Client: My target is a Sel1 repeat family protein from Alphaproteobacteria: MSVAAAEMVGSADDLFRLGINFSVGRTGRADLVEAHKWFNLAAQRGSRSAILHREEIASELSAGEIARALRAAREWIATH

The starting binder is a nanobody: QVQLVESGGGLVQAEGSLRLSCLVSGDDFNVGSVGWYRQAPGKQREFVARISSRGRIKYADSVRGRFTISKDNSKKTLYLQMGSLQPEDTAVYYCRLLAYEEYWGQGTQVTVSS

Predicted complex (target, then binder):
């Protein structure tokens, strides 16, 4: 699932799979801040698995990184 | 279908040691985050230790230096070596696998007497 496809569809499962891809590095290097953003968006759409994975990722991120991920999620909602 | 079976709990005196094992059925063991949680009577379940899907190990502050988590991918078994046990470590210990979905074992009782 690409970022563009997730933006068009937006289902909780689509957003969750996008978070998984970033967490394992499917699009290159793993990007845990990006993964956290997508898990947060998926959780807001009702994905219970995303809540669990967001908590797992958060344990590996600094408070500053979490704040950046949350801001990116809010920005995504505002522009989509 | 994924099943998790804990073993190795029991009664031990303070300062003693125990080794817990968790046998996981299914292919998700090798790609998931695996860990240990515990729940004492009247308390919420709390994190003890985990090995993330990327291989990073984390411990709760209360067990750091006393507990060691490890796994054997060929045996699909997660371990928790518990040393310098104290009465406050008394709890039911649960094995957890987080893959796409979350799976829990039935728990094994650890009782530390003073």
């Amino acid at each position: 699932m690409s970022v563009a496809a997730a933006e068009m569809v937006g289902s909780a499962d689509d957003l969750f799979r996008l978070g998984i891809n970033f967490s394992v590095g499917r699009t290159g290097r793993a990007d845990l801040v990006e993964a956290h953003k997508w898990f947060n968006l998926a959780a807001q759409r009702g994905s219970r698995s995303a809540i669990l994975h967001r908590e797992e990722i958060a344990s590996e991120l600094s408070a500053g990184e979490i704040a950046r991920a949350l801001r990116a999620a809010r920005e995504w909602i505002a522009t989509h | 279908q994924v099943q998790l079976v804990e073993s190795g709990g029991g009664l031990v005196q303070a300062e003693g040691s125990l080794r817990l094992s968790c046998l996981v059925s299914g292919d998700d063991f090798n790609v998931g985050s695996v860990g240990w949680y515990r729940q004492a009577p009247g308390k919420q379940r709390e994190f003890v230790a985990r090995i993330s899907s990327r291989g990073r190990i984390k411990y709760a502050d209360s067990v750091r230096g006393r507990f060691t988590i490890s796994k054997d991918n060929s045996k699909k078994t997660l371990y928790l070596q518990m040393g310098s046990l104290q009465p406050e470590d008394t709890a039911v210990y649960y094995c957890r696998l987080l893959a796409y979905e979350e799976y829990w074992g039935q728990g094994t009782q650890v009782t530390v007497s003073s």

Where does it sit?

Consultant: On a mostly helical patch. Binder arginines meet the acidic target residues E56 and E60, while the CDR3 loop lies against target F16, L52 and H53. Numbering is sequential along each chain, with no antibody scheme. Every structure and outcome here is computed, and none is confirmed by experiment.

Client: The first variant is R54L/L98Q/E102F. Binder R54 touches target L32 and pairs with E60, binder L98 rests on target L52, H53 and E56, and binder E102 touches target L52. Is it predicted to compromise binding relative to the start?

Consultant: Yes, severely, and no reliable bound arrangement emerges. Removing a charge pair and making a hydrophobic contact polar could both hurt, but the three mutations can't be judged separately.

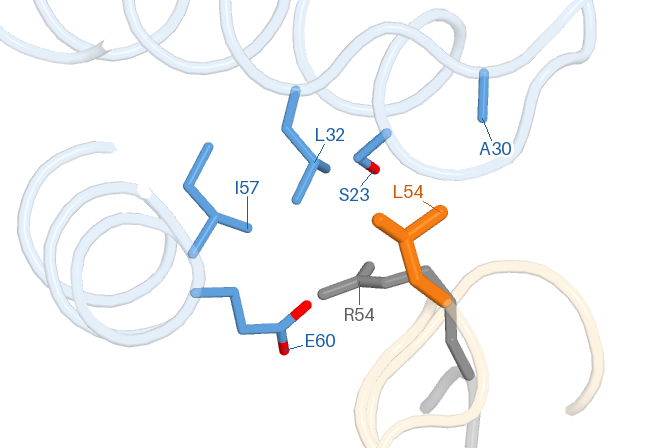
R54L near target L32 and E60, with the old side chain gray, the new one orange and target residues blue. The close-ups each come from a single predicted structure, whose polar contacts are dashed; only those that persist from model to model count as bonds in the text.

Client: Gain, loss or no change from L98F alone, replacing the leucine against target L52, H53 and E56?

Consultant: A large predicted loss, with no dependable placement of the binder. Phenylalanine is still hydrophobic, so its rigid ring is probably too bulky against this helix.

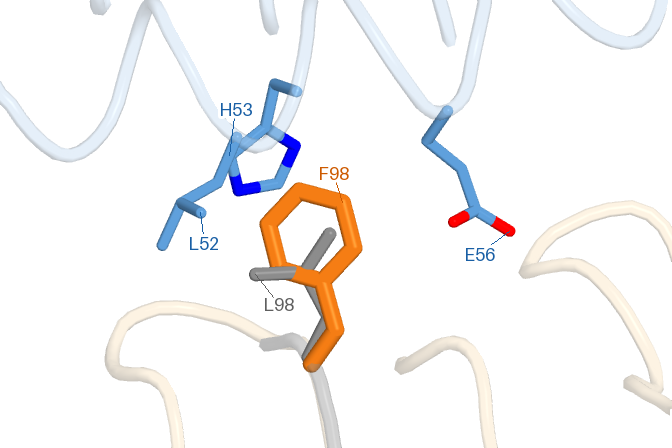
L98F overlaid on the earlier pose, beside target L52, H53 and E56.

Client: Tell me if L98V, at that same spot, compromises binding.

Consultant: It doesn't; it strengthens predicted binding. The binder shifts, and its V98 touches target S49 and L52, with a backbone hydrogen bond to H53. Binder S52 now reaches target E56, though binder R96 loses its salt bridge there. The shorter side chain may allow a better seating. This variant becomes the parent sequence, the best so far and the base for further mutations.

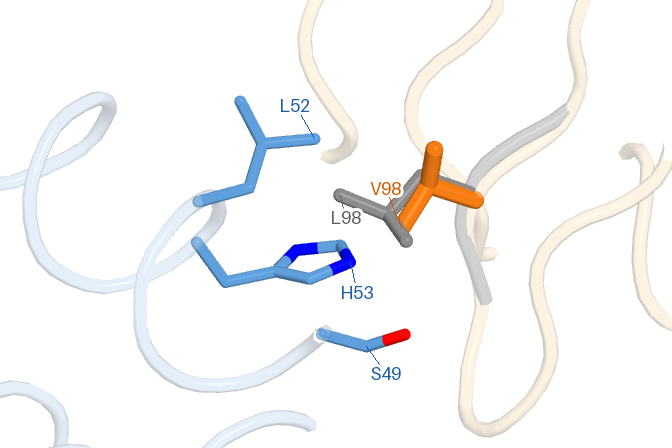
L98V in the new pose, with target S49, L52 and H53.

Client: Binder R54 now hydrogen-bonds to the backbone of target S23, besides touching L32 and pairing with E60. Does R54N compromise binding relative to the parent sequence?

Consultant: Yes, the prediction is far worse, with no trustworthy docking. Asparagine is short and neutral, so it presumably can't span those contacts or complement the glutamate.

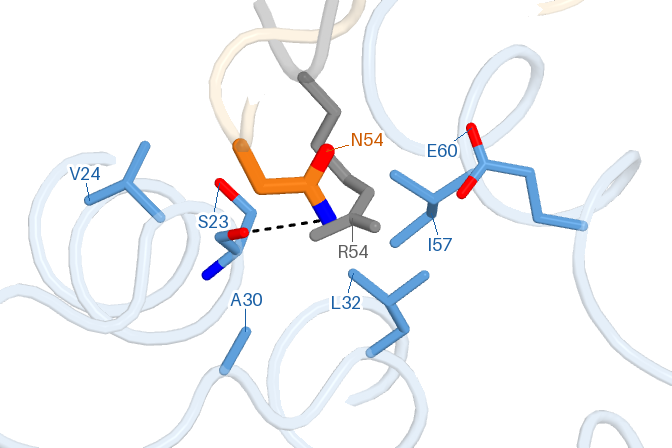
R54N among target S23, L32 and E60.

Client: Binder S52 lies against target E56. Gain, loss or no change from S52R?

Consultant: A predicted loss. The new arginine does form a salt bridge with target E56, but the binder moves, and its R54 lets go of target S23 and L32. The added charge pair may not repay that disruption.

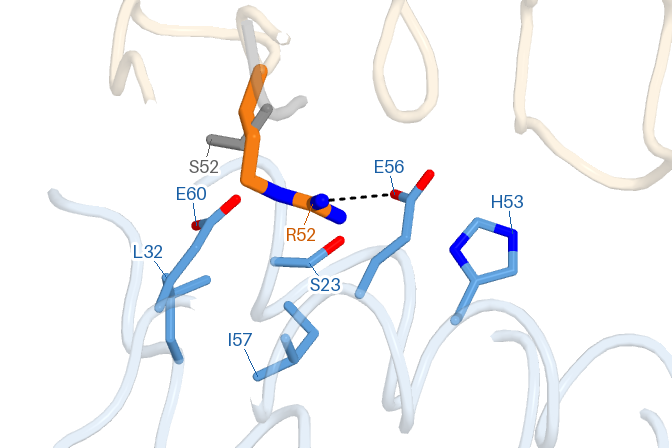
S52R in the new pose, near target H53, E56 and E60.

Client: Tell me if R54G compromises binding, given that arginine's contacts with target S23, L32 and E60.

Consultant: Yes, modelled binding is compromised. Glycine only grazes target S23, and the missing side-chain contacts are the likely cost. The contacts don't explain why it does less harm than asparagine.

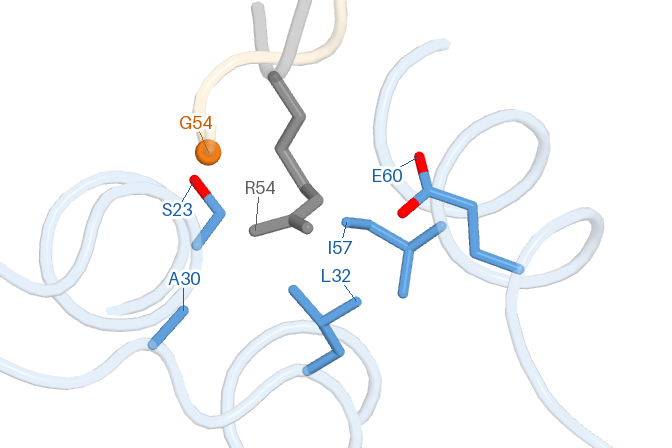
R54G beside target S23, L32 and E60.

Client: Binder A99 makes a backbone hydrogen bond to target S49. Does A99L compromise binding relative to the parent sequence?

Consultant: Yes, it's expected to bind less well. Yet the backbone bond stays, leucine reaches target I20, and binder Y100 gains a hydrogen bond to target R17. These contacts don't account for the loss; extra contacts alone are no assurance of a better design.

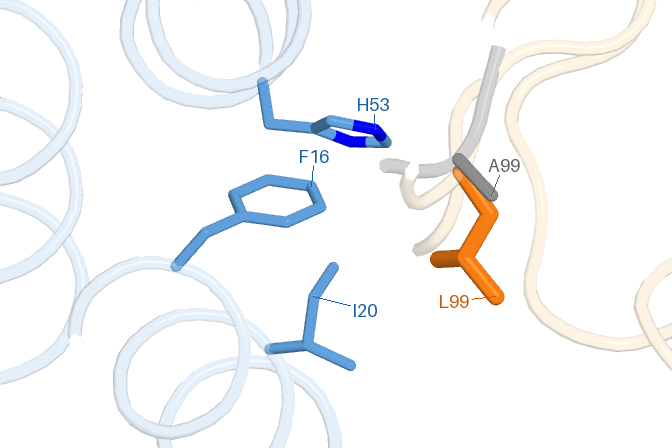
A99L with target F16, I20 and H53.

Client: Binder S33, in CDR1, hydrogen-bonds to target E56. Gain, loss or no change from S33K?

Consultant: A large computed loss, leaving the binder's position uncertain. Lysine complements glutamate in charge, but probably needs more room than this spot offers.

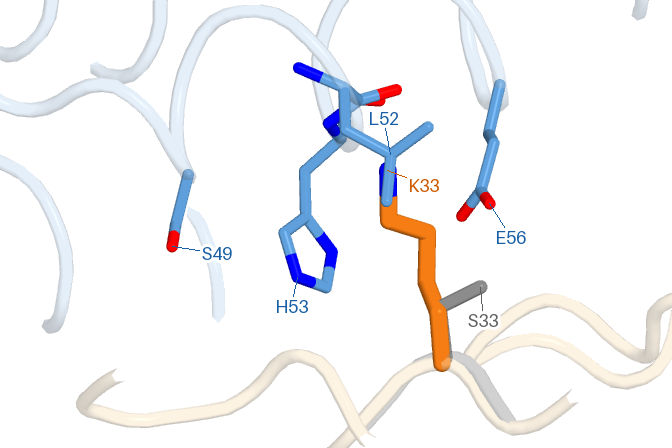
S33K overlaid on the earlier pose, near target L52, H53 and E56.

Client: Binder R50 lies along target E56 and forms a salt bridge with it. Tell me if R50P compromises binding.

Consultant: Yes, predicted binding weakens. Proline keeps no lasting contact with the target. Losing the charge pair is the likely cause, and proline may also strain the binder's strand.

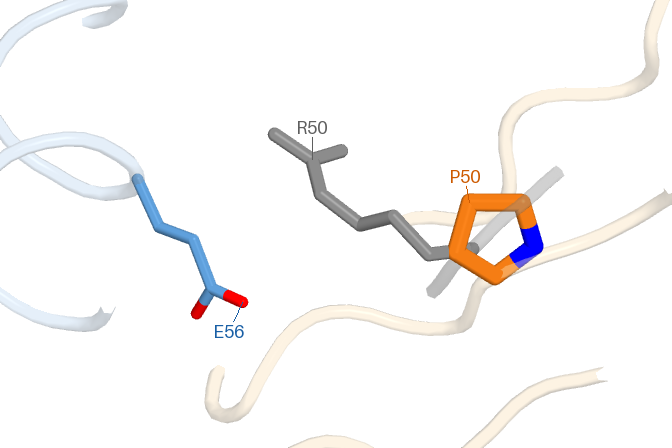
R50P opposite target E56.

Client: Does S33T, replacing the serine bonded to target E56, compromise binding relative to the parent sequence?

Consultant: Yes, it's predicted to be much worse, and no convincing complex forms. Threonine keeps the hydroxyl and adds only a methyl group. Together with the lysine result, that suggests a very tight space.

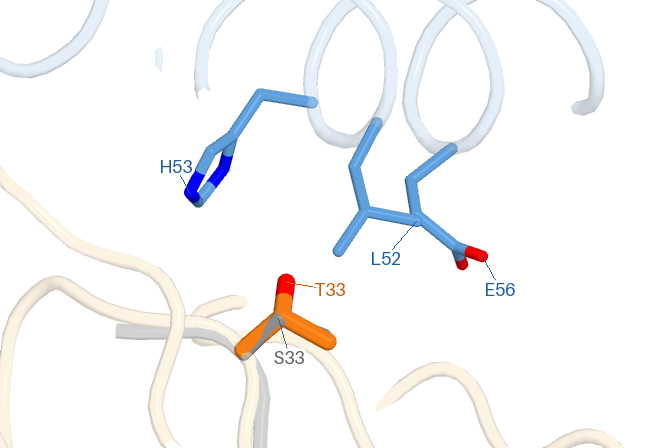
S33T beside target L52, H53 and E56.

Client: Binder Y100 touches target D13 and F16, and its backbone bonds to target S49. Gain, loss or no change from Y100P?

Consultant: A large predicted loss, without a settled binding mode. Proline has neither an aromatic ring nor a backbone NH, and it restricts the loop's shape. Any of these could matter.

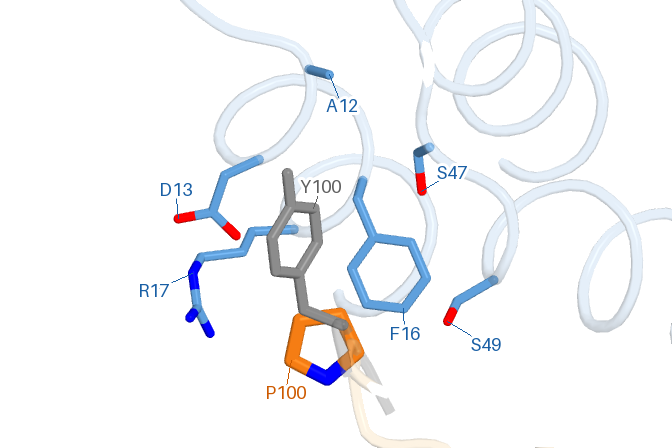
Y100P overlaid on the earlier pose, with target D13, F16, R17 and S49.

Client: Binder D28 has no stable target contact, binder S52 touches target E56, and binder V98 meets target S49, L52 and H53. Tell me if D28E/S52R/V98L compromises binding.

Consultant: It doesn't; predicted binding strengthens, and this becomes the parent sequence. In a shifted pose, binder R52 pairs with target E56, hydrogen-bonds to H53 and leans on I57. The restored leucine again covers target L52, H53 and E56, while binder E28 stays unengaged. Binder V31 gains target I20, and binder R54 gives up target E60.

S52R alone hurts, and valine beats leucine in the starting background, so these mutations appear to depend on one another. Perhaps the leucine favors a seating that suits the arginine, but no single mutation can take the credit.

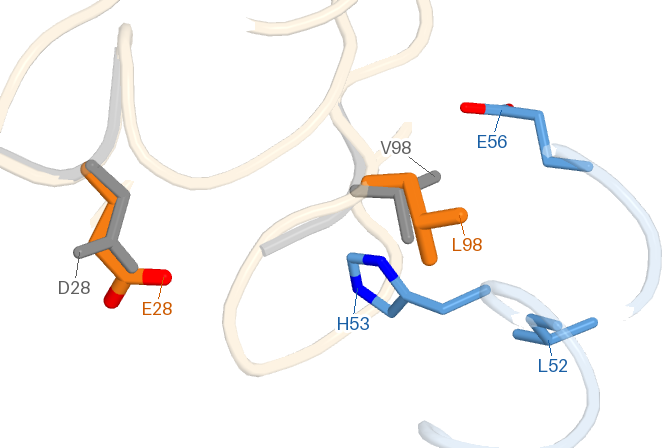
V98L and D28E in the new pose, with target L52, H53 and E56.

Client: Binder S53 rests against target V24. Does S53G compromise binding relative to this parent sequence?

Consultant: No, it's a predicted improvement, and it's carried forward. Glycine only brushes target V24, but neighboring binder R52 now touches and hydrogen-bonds to target S23. Removing the side chain may give CDR2 the room or flexibility to settle that arginine.

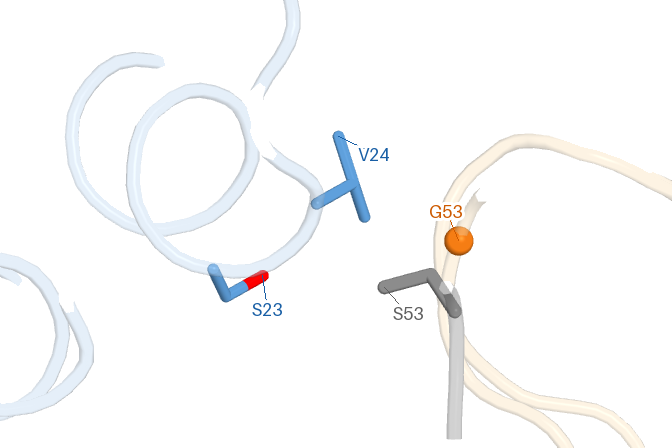
S53G beside target S23 and V24.

Client: Binder S33 bonds to target E56, binder A99 to target H53 through its backbone, and binder Y100 to target R17 and S49. Gain, loss or no change from S33D/A99N/Y100H?

Consultant: A large modelled loss, and the binder can't be placed with confidence. Aspartate beside target E56 would plausibly be repelled, though the two CDR3 mutations may contribute as well.

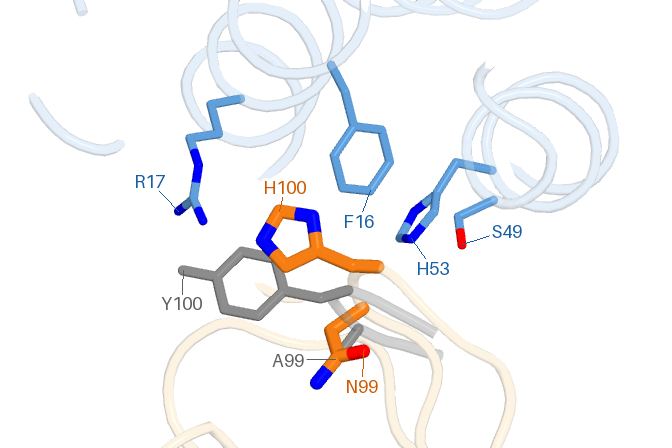
Y100H and A99N overlaid on the earlier pose, with target F16, R17, S49 and H53.

Client: Binder G32 just skims target V24 and H53. Tell me if G32S compromises binding.

Consultant: Yes, predicted binding is badly compromised. Serine finds no steady partner. Despite some gains elsewhere, binder V31 loses target I20 and binder R52 loses its hydrogen bond to target S23. Glycine probably permits a loop shape that positions other residues, so light contact needn't mean a position is free to change.

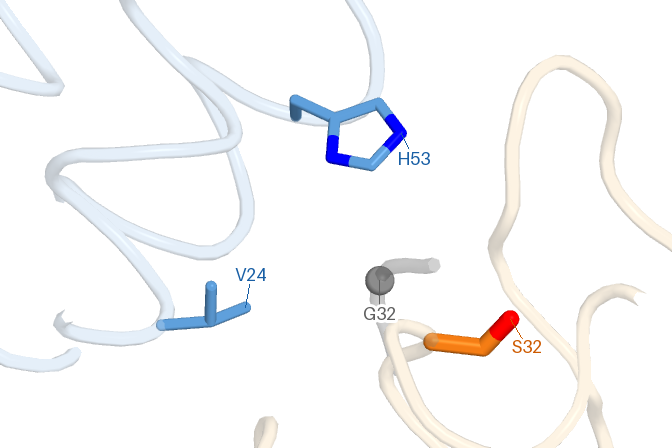
G32S near target V24 and H53.

Client: With binder A99 now making its backbone bond to target H53, does A99L compromise binding relative to the current parent sequence?

Consultant: Yes, and here the predicted loss is large. Leucine keeps that bond and again reaches target I20, but binder V31 loses its own contact there, and binder R52 leaves target S23. Leucine may crowd CDR1 in this pose. Alanine is favored in both backgrounds.

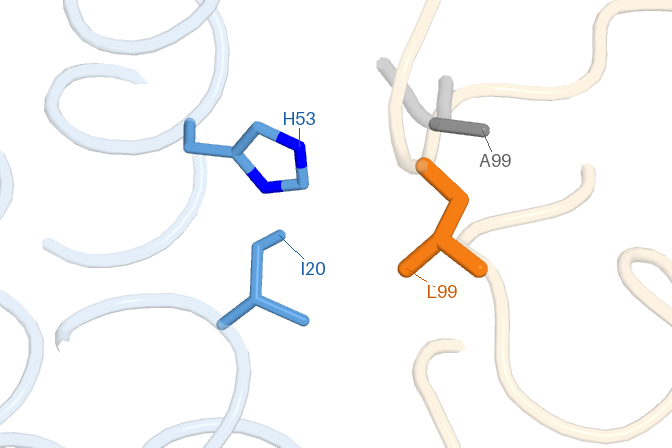
A99L with target I20 and H53.

Client: Binder V31 touches target I20, binder R52 engages target S23, H53, E56 and I57, and binder G53 brushes target V24. Gain, loss or no change from V31I/R52S/G53S?

Consultant: A large predicted loss. All three new residues make only glancing contact, and binder R50 loses its salt bridge to target E60. Dismantling the network around binder R52 is a plausible cause, and G53S undoes an earlier gain, but their shares and that of V31I can't be separated.

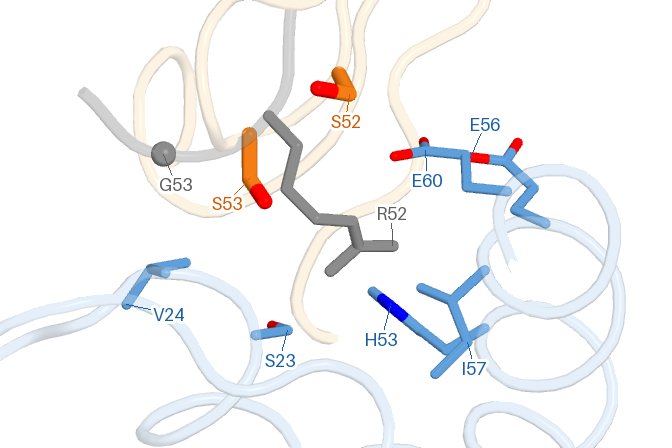
R52S and G53S near target S23, V24, E56 and E60.

Client: Which design comes out best overall?

Consultant: The one carrying D28E/S52R/S53G, with binder position 98 back at leucine. It's predicted to bind far better than the start, with a confidently modelled interface.

Its sequence is: QVQLVESGGGLVQAEGSLRLSCLVSGDEFNVGSVGWYRQAPGKQREFVARIRGRGRIKYADSVRGRFTISKDNSKKTLYLQMGSLQPEDTAVYYCRLLAYEEYWGQGTQVTVSS

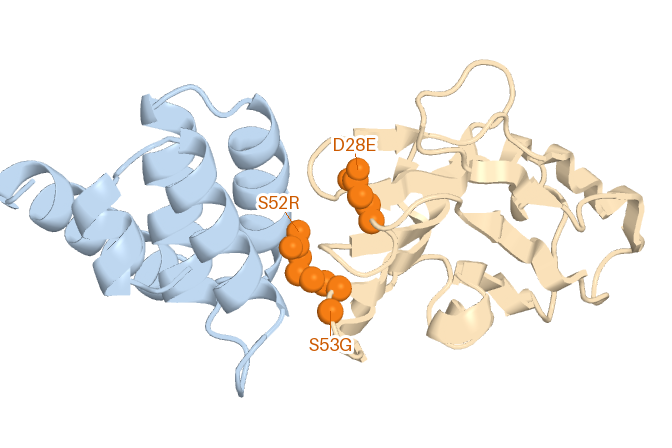
The whole final complex, with the target pale blue, the binder pale orange and side chains that differ from the start as orange spheres.

Client: So what does this target want from a binder?

Consultant: The predictions favor long, positive side chains around its two glutamates. Binder R50, R52 and R96 pair with target E56, binder R50 and R56 pair with target E60, and binder K58 bonds to target S59. Arginine also looks worth keeping at binder 54, where it ends up bonding to the backbone of target G25 and G28.

Against target L52 and H53, they favor a modest aliphatic residue at binder 98, valine or leucine depending on the surrounding sequence. Binder V31 supplies a hydrophobic contact with target I20, and binder Y100 engages target R17. Between these contacts, small binder residues fare best: glycine at 32 and 53, serine at 33 and alanine at 99.

The predictions argue against enlarging those small residues, putting phenylalanine at 98, shortening R54, or placing proline at 50 or 100. Even near the target's glutamates, they favor added positive charge only where the surrounding loops seem able to accommodate it.